Nanobody design against an Actinomycetes alpha/beta hydrolase

A phenylalanine on one of the target's helices, ringed by binder side chains, was the most distinctive residue of this site. The target was an alpha/beta hydrolase from Actinomycetes, possibly a single domain of it, and the binder was a 125-residue nanobody. All structures and outcomes here came from computation, so they are plausible predictions that no measurement has confirmed.

Target sequence: MIQRKDVQFRADGAVQLRGWLFLPDGPGPHPAITMAHGYAAAKEHGLEPFARAFAESGFVVLVHDHRGFGASDGRPRQDVDPWRQIADWRRATSFLESLPEV

Starting nanobody: QVQLVESGGGLVQAGGSLRLACIASGRLSDDYMTAWFRQAPGKEREFVAAIDLSGGKSYYGESVKGRFTISRDNAKNTVYLQMNRLKPEDTAVYFCAALNIEPRGKVLILEPKFWGQGTQVTVSS

Co-folded model of the target and the binder:
């Protein structure tokens, strides 16, 4: 059974983004996937089964909350900032690439 | 722009079957994956199944694995969800979505870009 791990990583503006990490079984290195909820949602909104399905197929999977949503930092709450989200995606990919399993 | 339209929902008795269709009105590149999500009243939207554009890989949520089958007909630009052995717990609005796949080094970014309006599935006991 693949365990869900709570993780966080630093993003621009001293914001911590928080999410779940799923590590596949078996020897690495593994390909990786990062995903997040759609707008006006948080990672608790149904992405865990999706992430598990990919992890069972051999991917390291990160699911994070966008800034201002869920467990992630950021003000104002529930404010969608597409340009900052683009930068946040880069931070999520960097976090994954830093993992020994990737 | 891409519009996604779901069809095939309805009322069915427990143990029965339904086949949903997701029809894309526009061209989806190889950079997209089609997925089904569902949302029951008072619950969060949850992943059901996904298929890549080539139809070579399918992914299923644990609650539906073995009962549901996702498939693609590229000629009709349509993705199907065959739902067998339906349970009352499967009652929900079912949405299809197109998710962008963006490679970045060793990492794939998956981001939902387009959603359908949803189709109601009701499973009576």
């Amino acid at each position: 059974m693949i365990q869900r791990k709570d993780v966080q990583f630093r993003a621009d503006g001293a914001v911590q983004l928080r999410g779940w990490l799923f590590l596949p079984d078996g020897p690495g290195p593994h390909p990786a996937i990062t995903m997040a909820h759609g707008y006006a949602a948080a990672k608790e909104h149904g992405l865990e089964p999706f992430a598990r399905a990919f992890a069972e197929s051999g991917f390291v999977v990160l699911v994070h909350d966008h800034r201002g949503f869920g467990a992630s930092d950021g003000r104002p709450r529930q404010d969608v900032d597409p340009w900052r989200q683009i930068a946040d995606w880069r931070r999520a990919t960097s976090f994954l690439e830093s993992l020994p399993e990737v | 722009q891409v519009q996604l339209v779901e069809s095939g929902g309805g009322l069915v008795q427990a143990g029965g079957s339904l086949r949903l269709a997701c029809i894309a009105s526009g061209r989806l590149s190889d950079d997209y994956m089609t997925a089904w999500f569902r949302q029951a009243p008072g619950k969060e939207r949850e992943f059901v199944a996904a298929i890549d554009l080539s139809g070579g890989k399918s992914y299923y949520g644990e609650s539906v694995k073995g009962r549901f089958t996702i498939s693609r007909d590229n000629a009709k630009n349509t993705v199907y969800l065959q739902m067998n052995r339906l349970k009352p717990e499967d009652t929900a609005v079912y949405f299809c979505a197109a998710l962008n796949i963006e490679p970045r080094g060793k990492v794939l970014i998956l981001e939902p870009k387009f959603w359908g309006q949803g189709t109601q599935v009701t499973v009576s006991s």

Numbering runs sequentially along each chain, not by an antibody scheme. At the start, the target's Phe50 lay against binder Met33, Phe37, Phe47, Ala50 and Leu99, while the binder's CDR3 loop paired its backbone with the target strand from Ala32 to Thr34. Each step made changes to the template, meaning the best design so far, and was compared with it.

Step 1. Leu110→His + Pro112→Thr changed CDR3. Leu110 had rested on target Ile33, Met35 and Phe54, and Pro112 had grazed target Ala36. Binding was evaluated for the pair, which was predicted to hurt it, so the template stayed. His110 kept the leucine's partners, and new backbone hydrogen bonds reached target Ala36 and Gly38, but binder Lys106 lost its backbone bond to target Ala32. Placing a polar ring among hydrophobic side chains may have cost more than the new bonds returned.

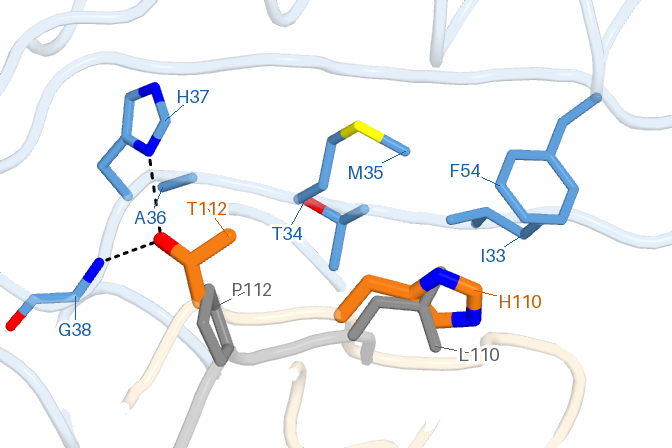
Leu110→His + Pro112→Thr near target Ile33, Met35, Gly38 and Phe54, with old side chains in gray, new ones in orange and target residues in blue. These views use one predicted model apiece and draw its polar contacts as dashes; the discussion ignores those that don't recur across predictions.

Step 2. Lys106→Phe + Val107→His + Ile109→Ser altered the paired stretch of CDR3. Lys106 had hydrogen-bonded to target Ala32 and Glu97, Val107 had nestled between the target strand and Thr93, Leu96 and Glu97, and Ile109 had touched target Thr34, Trp89 and Thr93. The variant's predicted engagement with the target faded sharply, and it was dropped. It could not be placed reliably, perhaps because two hydrophobic anchors had turned polar at once.

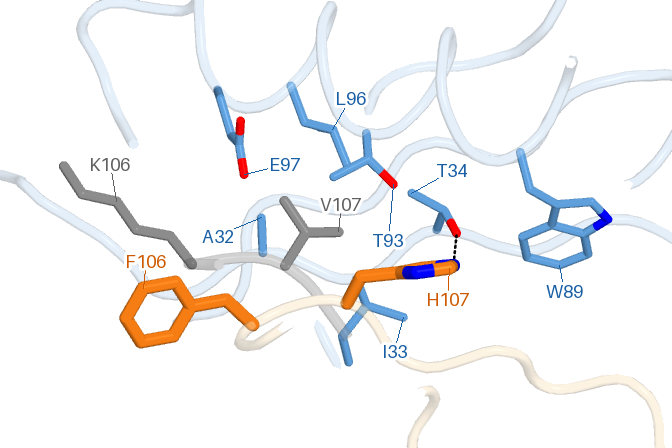
Val107→His and Lys106→Phe near target Ala32, Thr93, Leu96 and Glu97.

Step 3. Arg104→Thr + Ile109→Tyr + Glu111→Met also fell in CDR3. Arg104 had touched target Thr93 near the like-charged Arg90, Ile109 had met target Thr34, Trp89 and Thr93, and Glu111 had leaned on Trp89. In silico, the set lowered affinity greatly and was discarded. The charge repulsion disappeared, but Tyr109 missed Thr93 and binder Ala50 left target Phe50. A bulky ring at 109 may have unsettled the fit.

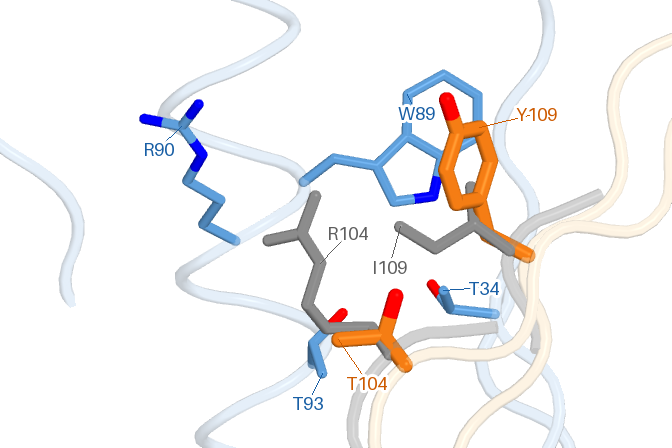
Ile109→Tyr and Arg104→Thr near target Thr34, Trp89, Arg90 and Thr93.

Step 4. Tyr59→Arg + Leu110→Phe changed CDR2 and CDR3. Tyr59 had covered target Ala53 and Phe54, and Leu110 had met target Ile33, Met35 and Phe54. With this pair, the modelled binder held the target far less firmly, and the template stood. Arg59 only brushed Ala53, Phe110 exchanged Ile33 for target Phe50, and binder Met33 lost Phe54. Poorer coverage of that target ring was a plausible cause.

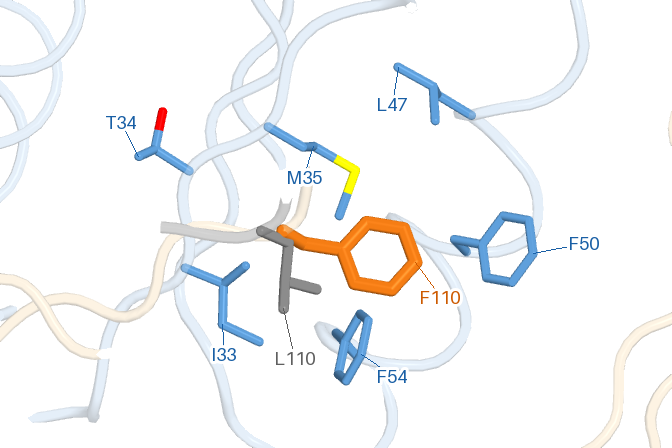
Leu110→Phe near target Ile33, Met35, Phe50 and Phe54.

Step 5. Thr34→Val + Val107→Ile + Leu108→Phe changed CDR1 and CDR3. Binder Thr34 had no lasting contact, Val107 had sat between the target's strand and its Thr93 helix, and Leu108 had touched target Ile33. Evaluation predicted that the trio helped binding, and it became the template. Val34 made no steady contact either, Ile107 lay against target Thr93, Leu96 and Glu97, and Phe108 reached target Phe59 while keeping its backbone bonds. The larger hydrophobic side chains probably fitted better, though no single change could be credited.

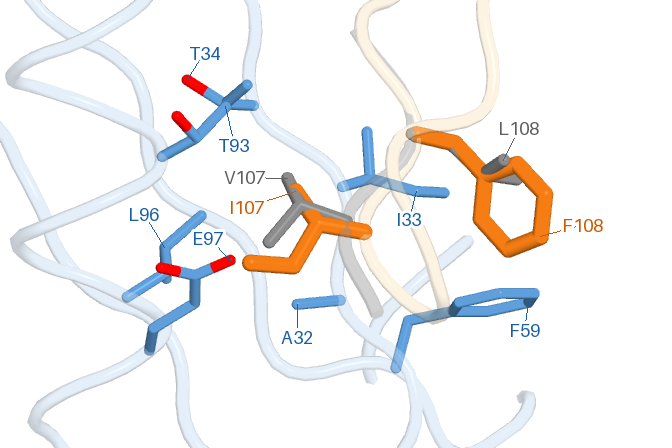
Val107→Ile and Leu108→Phe near target Ile33, Phe59, Thr93 and Leu96.

Step 6. Met33→Asn + Ile107→Leu + Phe108→Ile involved the same loops. Met33 had bridged target Phe50 and Phe54, Ile107 had met target Thr93, Leu96 and Glu97, and Phe108 had touched target Phe59. Computed engagement fell steeply, and the variant was set aside. Leu107 kept those partners, but Asn33 found none and Ile108 lost Phe59. The binder shifted, taking its Phe47 and Ala50 off target Phe50. Asparagine was probably too short and polar to replace methionine against aromatic rings.

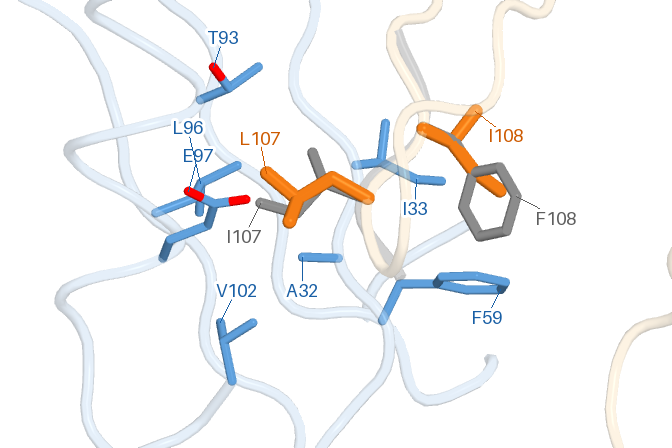
Ile107→Leu and Phe108→Ile near target Ala32, Phe59, Thr93 and Leu96.

Step 7. Lys57→Arg + Lys106→Arg exchanged lysines in CDR2 and CDR3. Lys57 had skimmed target Ser57, and Lys106 had hydrogen-bonded to the backbone of target Ala32 and Val102. In silico, the pair raised affinity, and it was carried forward. Arg57 remained peripheral, while Arg106 kept the Ala32 bond and turned to the backbone of target Pro29 and His30. Arginine's branched tip can serve several carbonyls, which may have suited this loop, although its effect was not isolated.

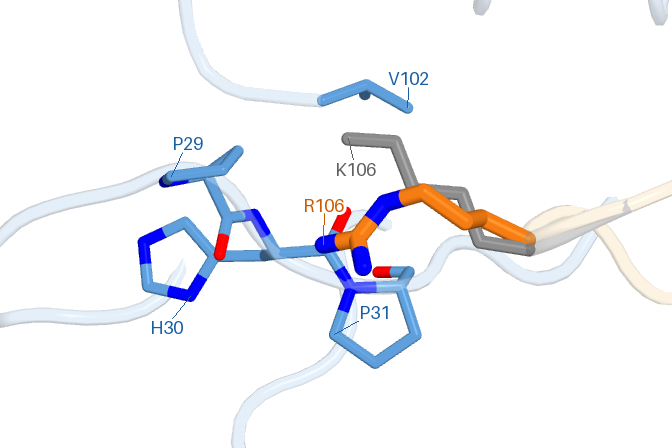
Lys106→Arg near target Pro29, His30, Pro31 and Val102.

Step 8. Tyr59→Gln + Arg106→Lys + Ile107→Arg came next. Tyr59 had lain on target Phe54 and Ser57, Arg106 had bonded to target Pro29, His30 and Ala32, and Ile107 had met target Ala32, Thr93, Leu96 and Glu97. With these changes, the binder was predicted to hold much less firmly, and none was kept. No dependable binding geometry emerged. Lysine had already served at 106, so suspicion fell on the charge at 107 and the missing ring at 59.

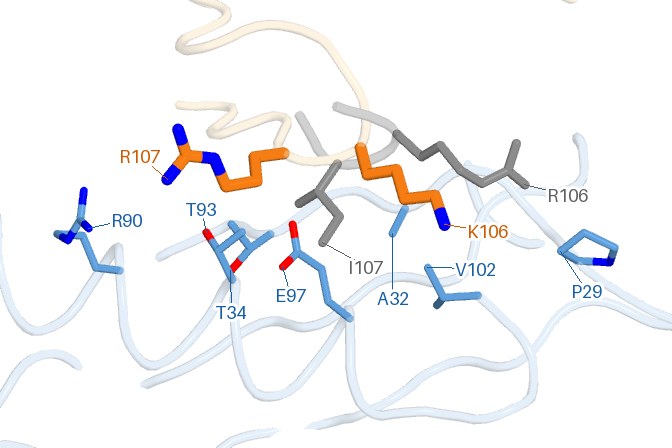
Ile107→Arg and Arg106→Lys near target Pro29, Ala32, Thr93 and Glu97.

Step 9. Tyr59→Met + Arg106→Trp removed the tyrosine from target Phe54 and Ser57, and the arginine from target Pro29 and His30. When binding was evaluated, the pair did heavy predicted harm and was rejected. Met59 touched target Ala53 and Phe54, but Trp106 retained only the backbone bond to Ala32. The salt bridge from binder Lys65 to target Glu56 also vanished, as did the backbone bond from binder Arg45 to target Gly46. These polar losses probably contributed.

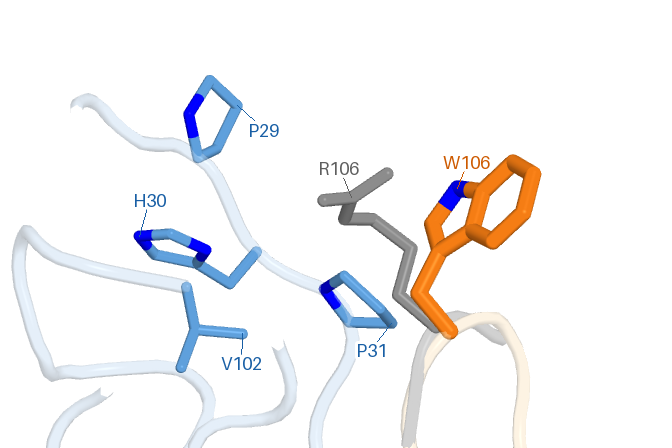
Arg106→Trp near target Pro29, His30, Pro31 and Val102.

Step 10. Tyr59→Trp + Arg106→Lys replaced the same residues, again facing target Phe54 and Ser57 and the target's Pro29 loop. The variant's predicted engagement remained about steady, so the template was retained. Trp59 covered target Ala53 and Phe54 and hydrogen-bonded to Ser57, while Lys106 left the loop and touched target Val102. Either both changes were tolerated, each preserving the old chemical character, or a gain offset a loss.

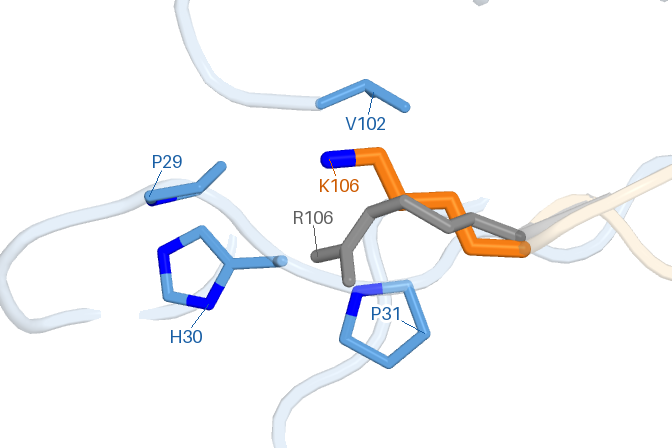
Arg106→Lys near target Pro29, His30, Pro31 and Val102.

Step 11. Arg106→Trp + Ile107→Met + Phe108→Asn rewrote consecutive CDR3 residues. These had contacted the target's Pro29 loop, its Thr93 helix and its Phe59, respectively. In silico, affinity dropped a long way, and the template stayed. The complex was too uncertain for contacts to be read. Giving up a charged hydrogen-bond donor, a branched anchor and an aromatic contact together may have undermined the strand pairing.

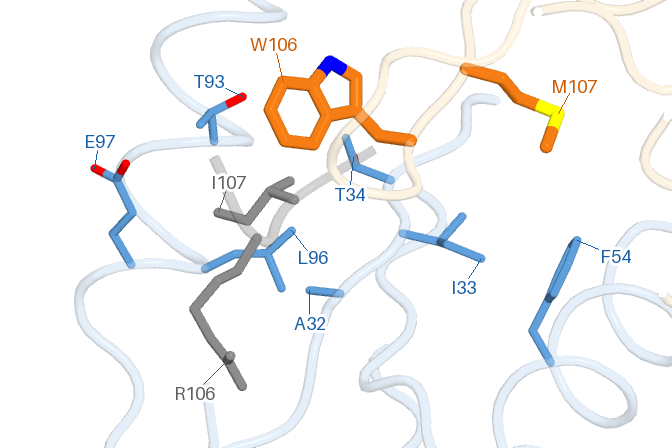
Ile107→Met and Arg106→Trp, overlaid on the template's pose, near target Ala32, Thr93, Leu96 and Glu97.

Step 12. Arg104→Tyr + Phe108→Trp + Pro112→Val were all in CDR3. Arg104 had by then only grazed target Thr93, Phe108 had met target Phe59, and Pro112 had no steady partner. With the three, the modelled binder held the target less firmly, and they were dropped. Tyr104 settled on Thr93, Trp108 added target Ile33, and Val112 stayed clear. The contacts did not explain the decline.

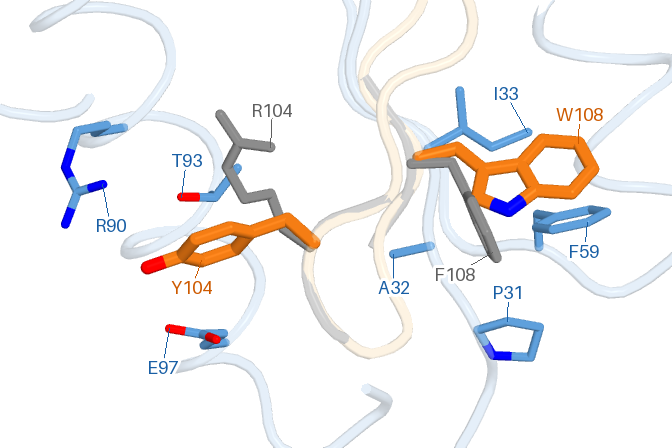
Phe108→Trp and Arg104→Tyr near target Ile33, Phe59, Arg90 and Thr93.

Step 13. Ala50→Pro + Tyr59→Thr + Phe108→Tyr changed CDR2 and CDR3. Binder Ala50 had touched target Phe50, Tyr59 had covered target Phe54 and Ser57, and Phe108 had met target Phe59. Evaluation predicted severe damage to binding, so the template stood. Tyr108 behaved like phenylalanine, but Pro50 hardly reached the target, Thr59 lost contact, and the binder's Lys65 salt bridge broke. The CDR2 changes were the likelier cause, since threonine is short and proline can distort a strand.

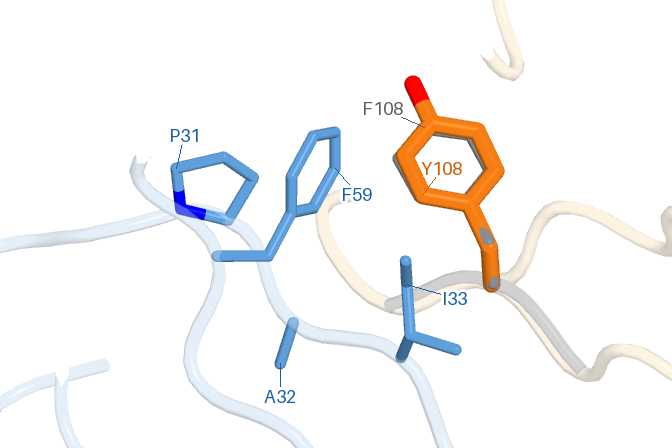
Phe108→Tyr near target Pro31, Ala32, Ile33 and Phe59.

Step 14. Arg57→Tyr + Leu110→Tyr + Glu111→Asp involved the same loops. Arg57 had brushed target Ser57 and Phe59, Leu110 had sat among target Ile33, Met35, Phe50 and Phe54, and Glu111 had touched target Trp89. Predicted engagement weakened drastically, and the variant was discarded. The model could not settle on a placement. Tyrosine may have been too large and polar for the leucine's hydrophobic pocket.

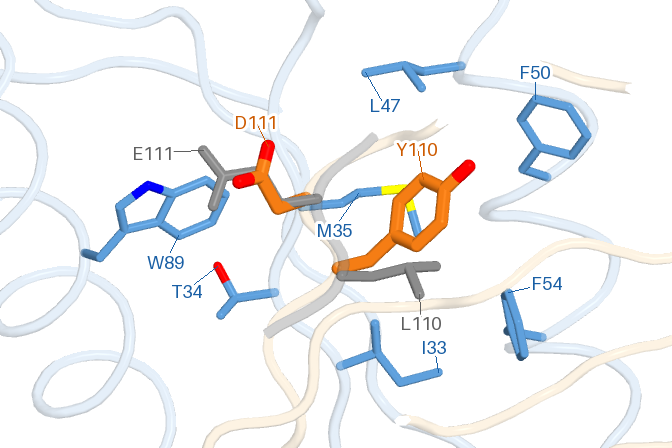
Leu110→Tyr + Glu111→Asp near target Ile33, Met35, Phe50, Phe54 and Trp89.

Step 15. Ser58→Ala + Leu99→Tyr changed CDR2 and the base of CDR3. Ser58 had no regular contact, and Leu99 had rested on target Phe50. In silico, the pair increased affinity, and it became the template. Ala58 stayed out of contact, Tyr99 lay against Phe50, and binder Ala35 joined it there, while binder Leu110 withdrew from target Met35 and Phe50. Aromatic packing around Phe50 was a plausible reason, though Ala58 may have helped indirectly.

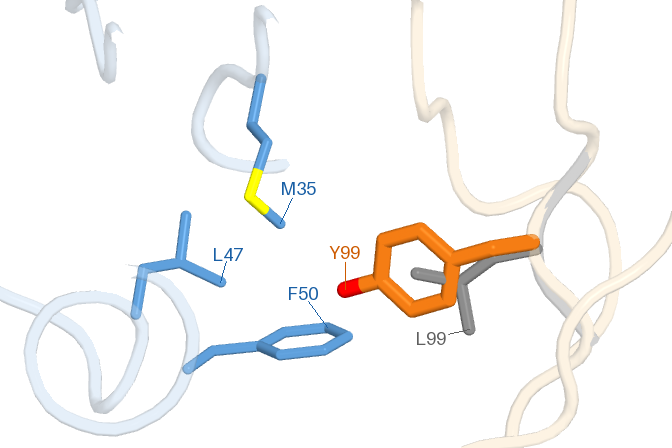
Leu99→Tyr near target Met35, Leu47 and Phe50.

Step 16. Tyr59→Trp + Leu110→Gly changed residues that shared target Phe54. Tyr59 had also touched target Ala53 and Ser57, and Leu110 target Ile33. With this pair, the binder's predicted hold was far looser, and the template stayed. Trp59 made the same contacts as in step 10, whereas Gly110 kept only its backbone bond to target Thr34. Since tryptophan had seemed tolerable earlier, the emptied pocket and more flexible backbone at 110 were the likelier cause.

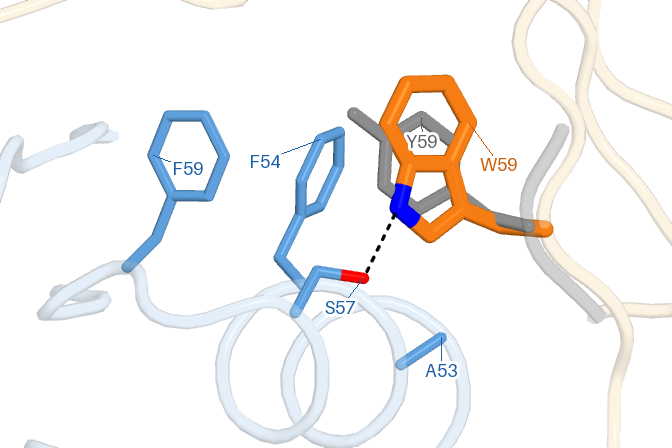
Tyr59→Trp near target Ala53, Phe54, Ser57 and Phe59.

The best design was the template from step 15, carrying Thr34→Val + Lys57→Arg + Ser58→Ala + Leu99→Tyr + Lys106→Arg + Val107→Ile + Leu108→Phe. It was predicted to bind far better than the starting nanobody, and its interface was modelled with confidence.

Final nanobody: QVQLVESGGGLVQAGGSLRLACIASGRLSDDYMVAWFRQAPGKEREFVAAIDLSGGRAYYGESVKGRFTISRDNAKNTVYLQMNRLKPEDTAVYFCAAYNIEPRGRIFILEPKFWGQGTQVTVSS

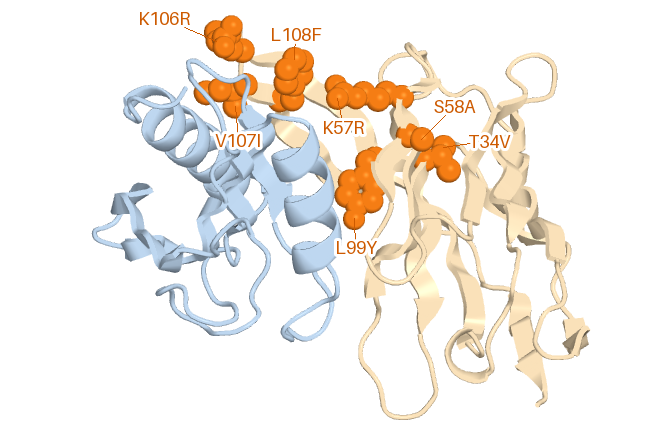
The whole final complex, with the target in pale blue, the binder in pale orange and side chains that differ from the start as orange spheres.

For this target, the predictions favored a hydrophobic enclosure around its Phe50, formed by binder Met33, Ala35, Phe37, Phe47, Ala50 and Tyr99. They also favored a large aromatic at binder position 59, tyrosine or possibly tryptophan, over target Ala53 and Phe54, with binder Lys65 bridging to target Glu56.

Along the target's Ala32 to Thr34 strand, the preferred CDR3 combined backbone pairing with well-fitted side chains. It had arginine or lysine at 106, isoleucine at 107 toward target Thr93 and Leu96, phenylalanine at 108 toward target Phe59, isoleucine at 109 toward target Trp89, and leucine at 110 toward target Ile33 and Phe54.

The predictions disfavored variants with polar side chains at binder positions 33, 107 or 109, non-aromatic residues at 59, aromatics at 106, or any tested replacement for Leu110. Because changes always came in groups, these preferences remained inferences about individual positions.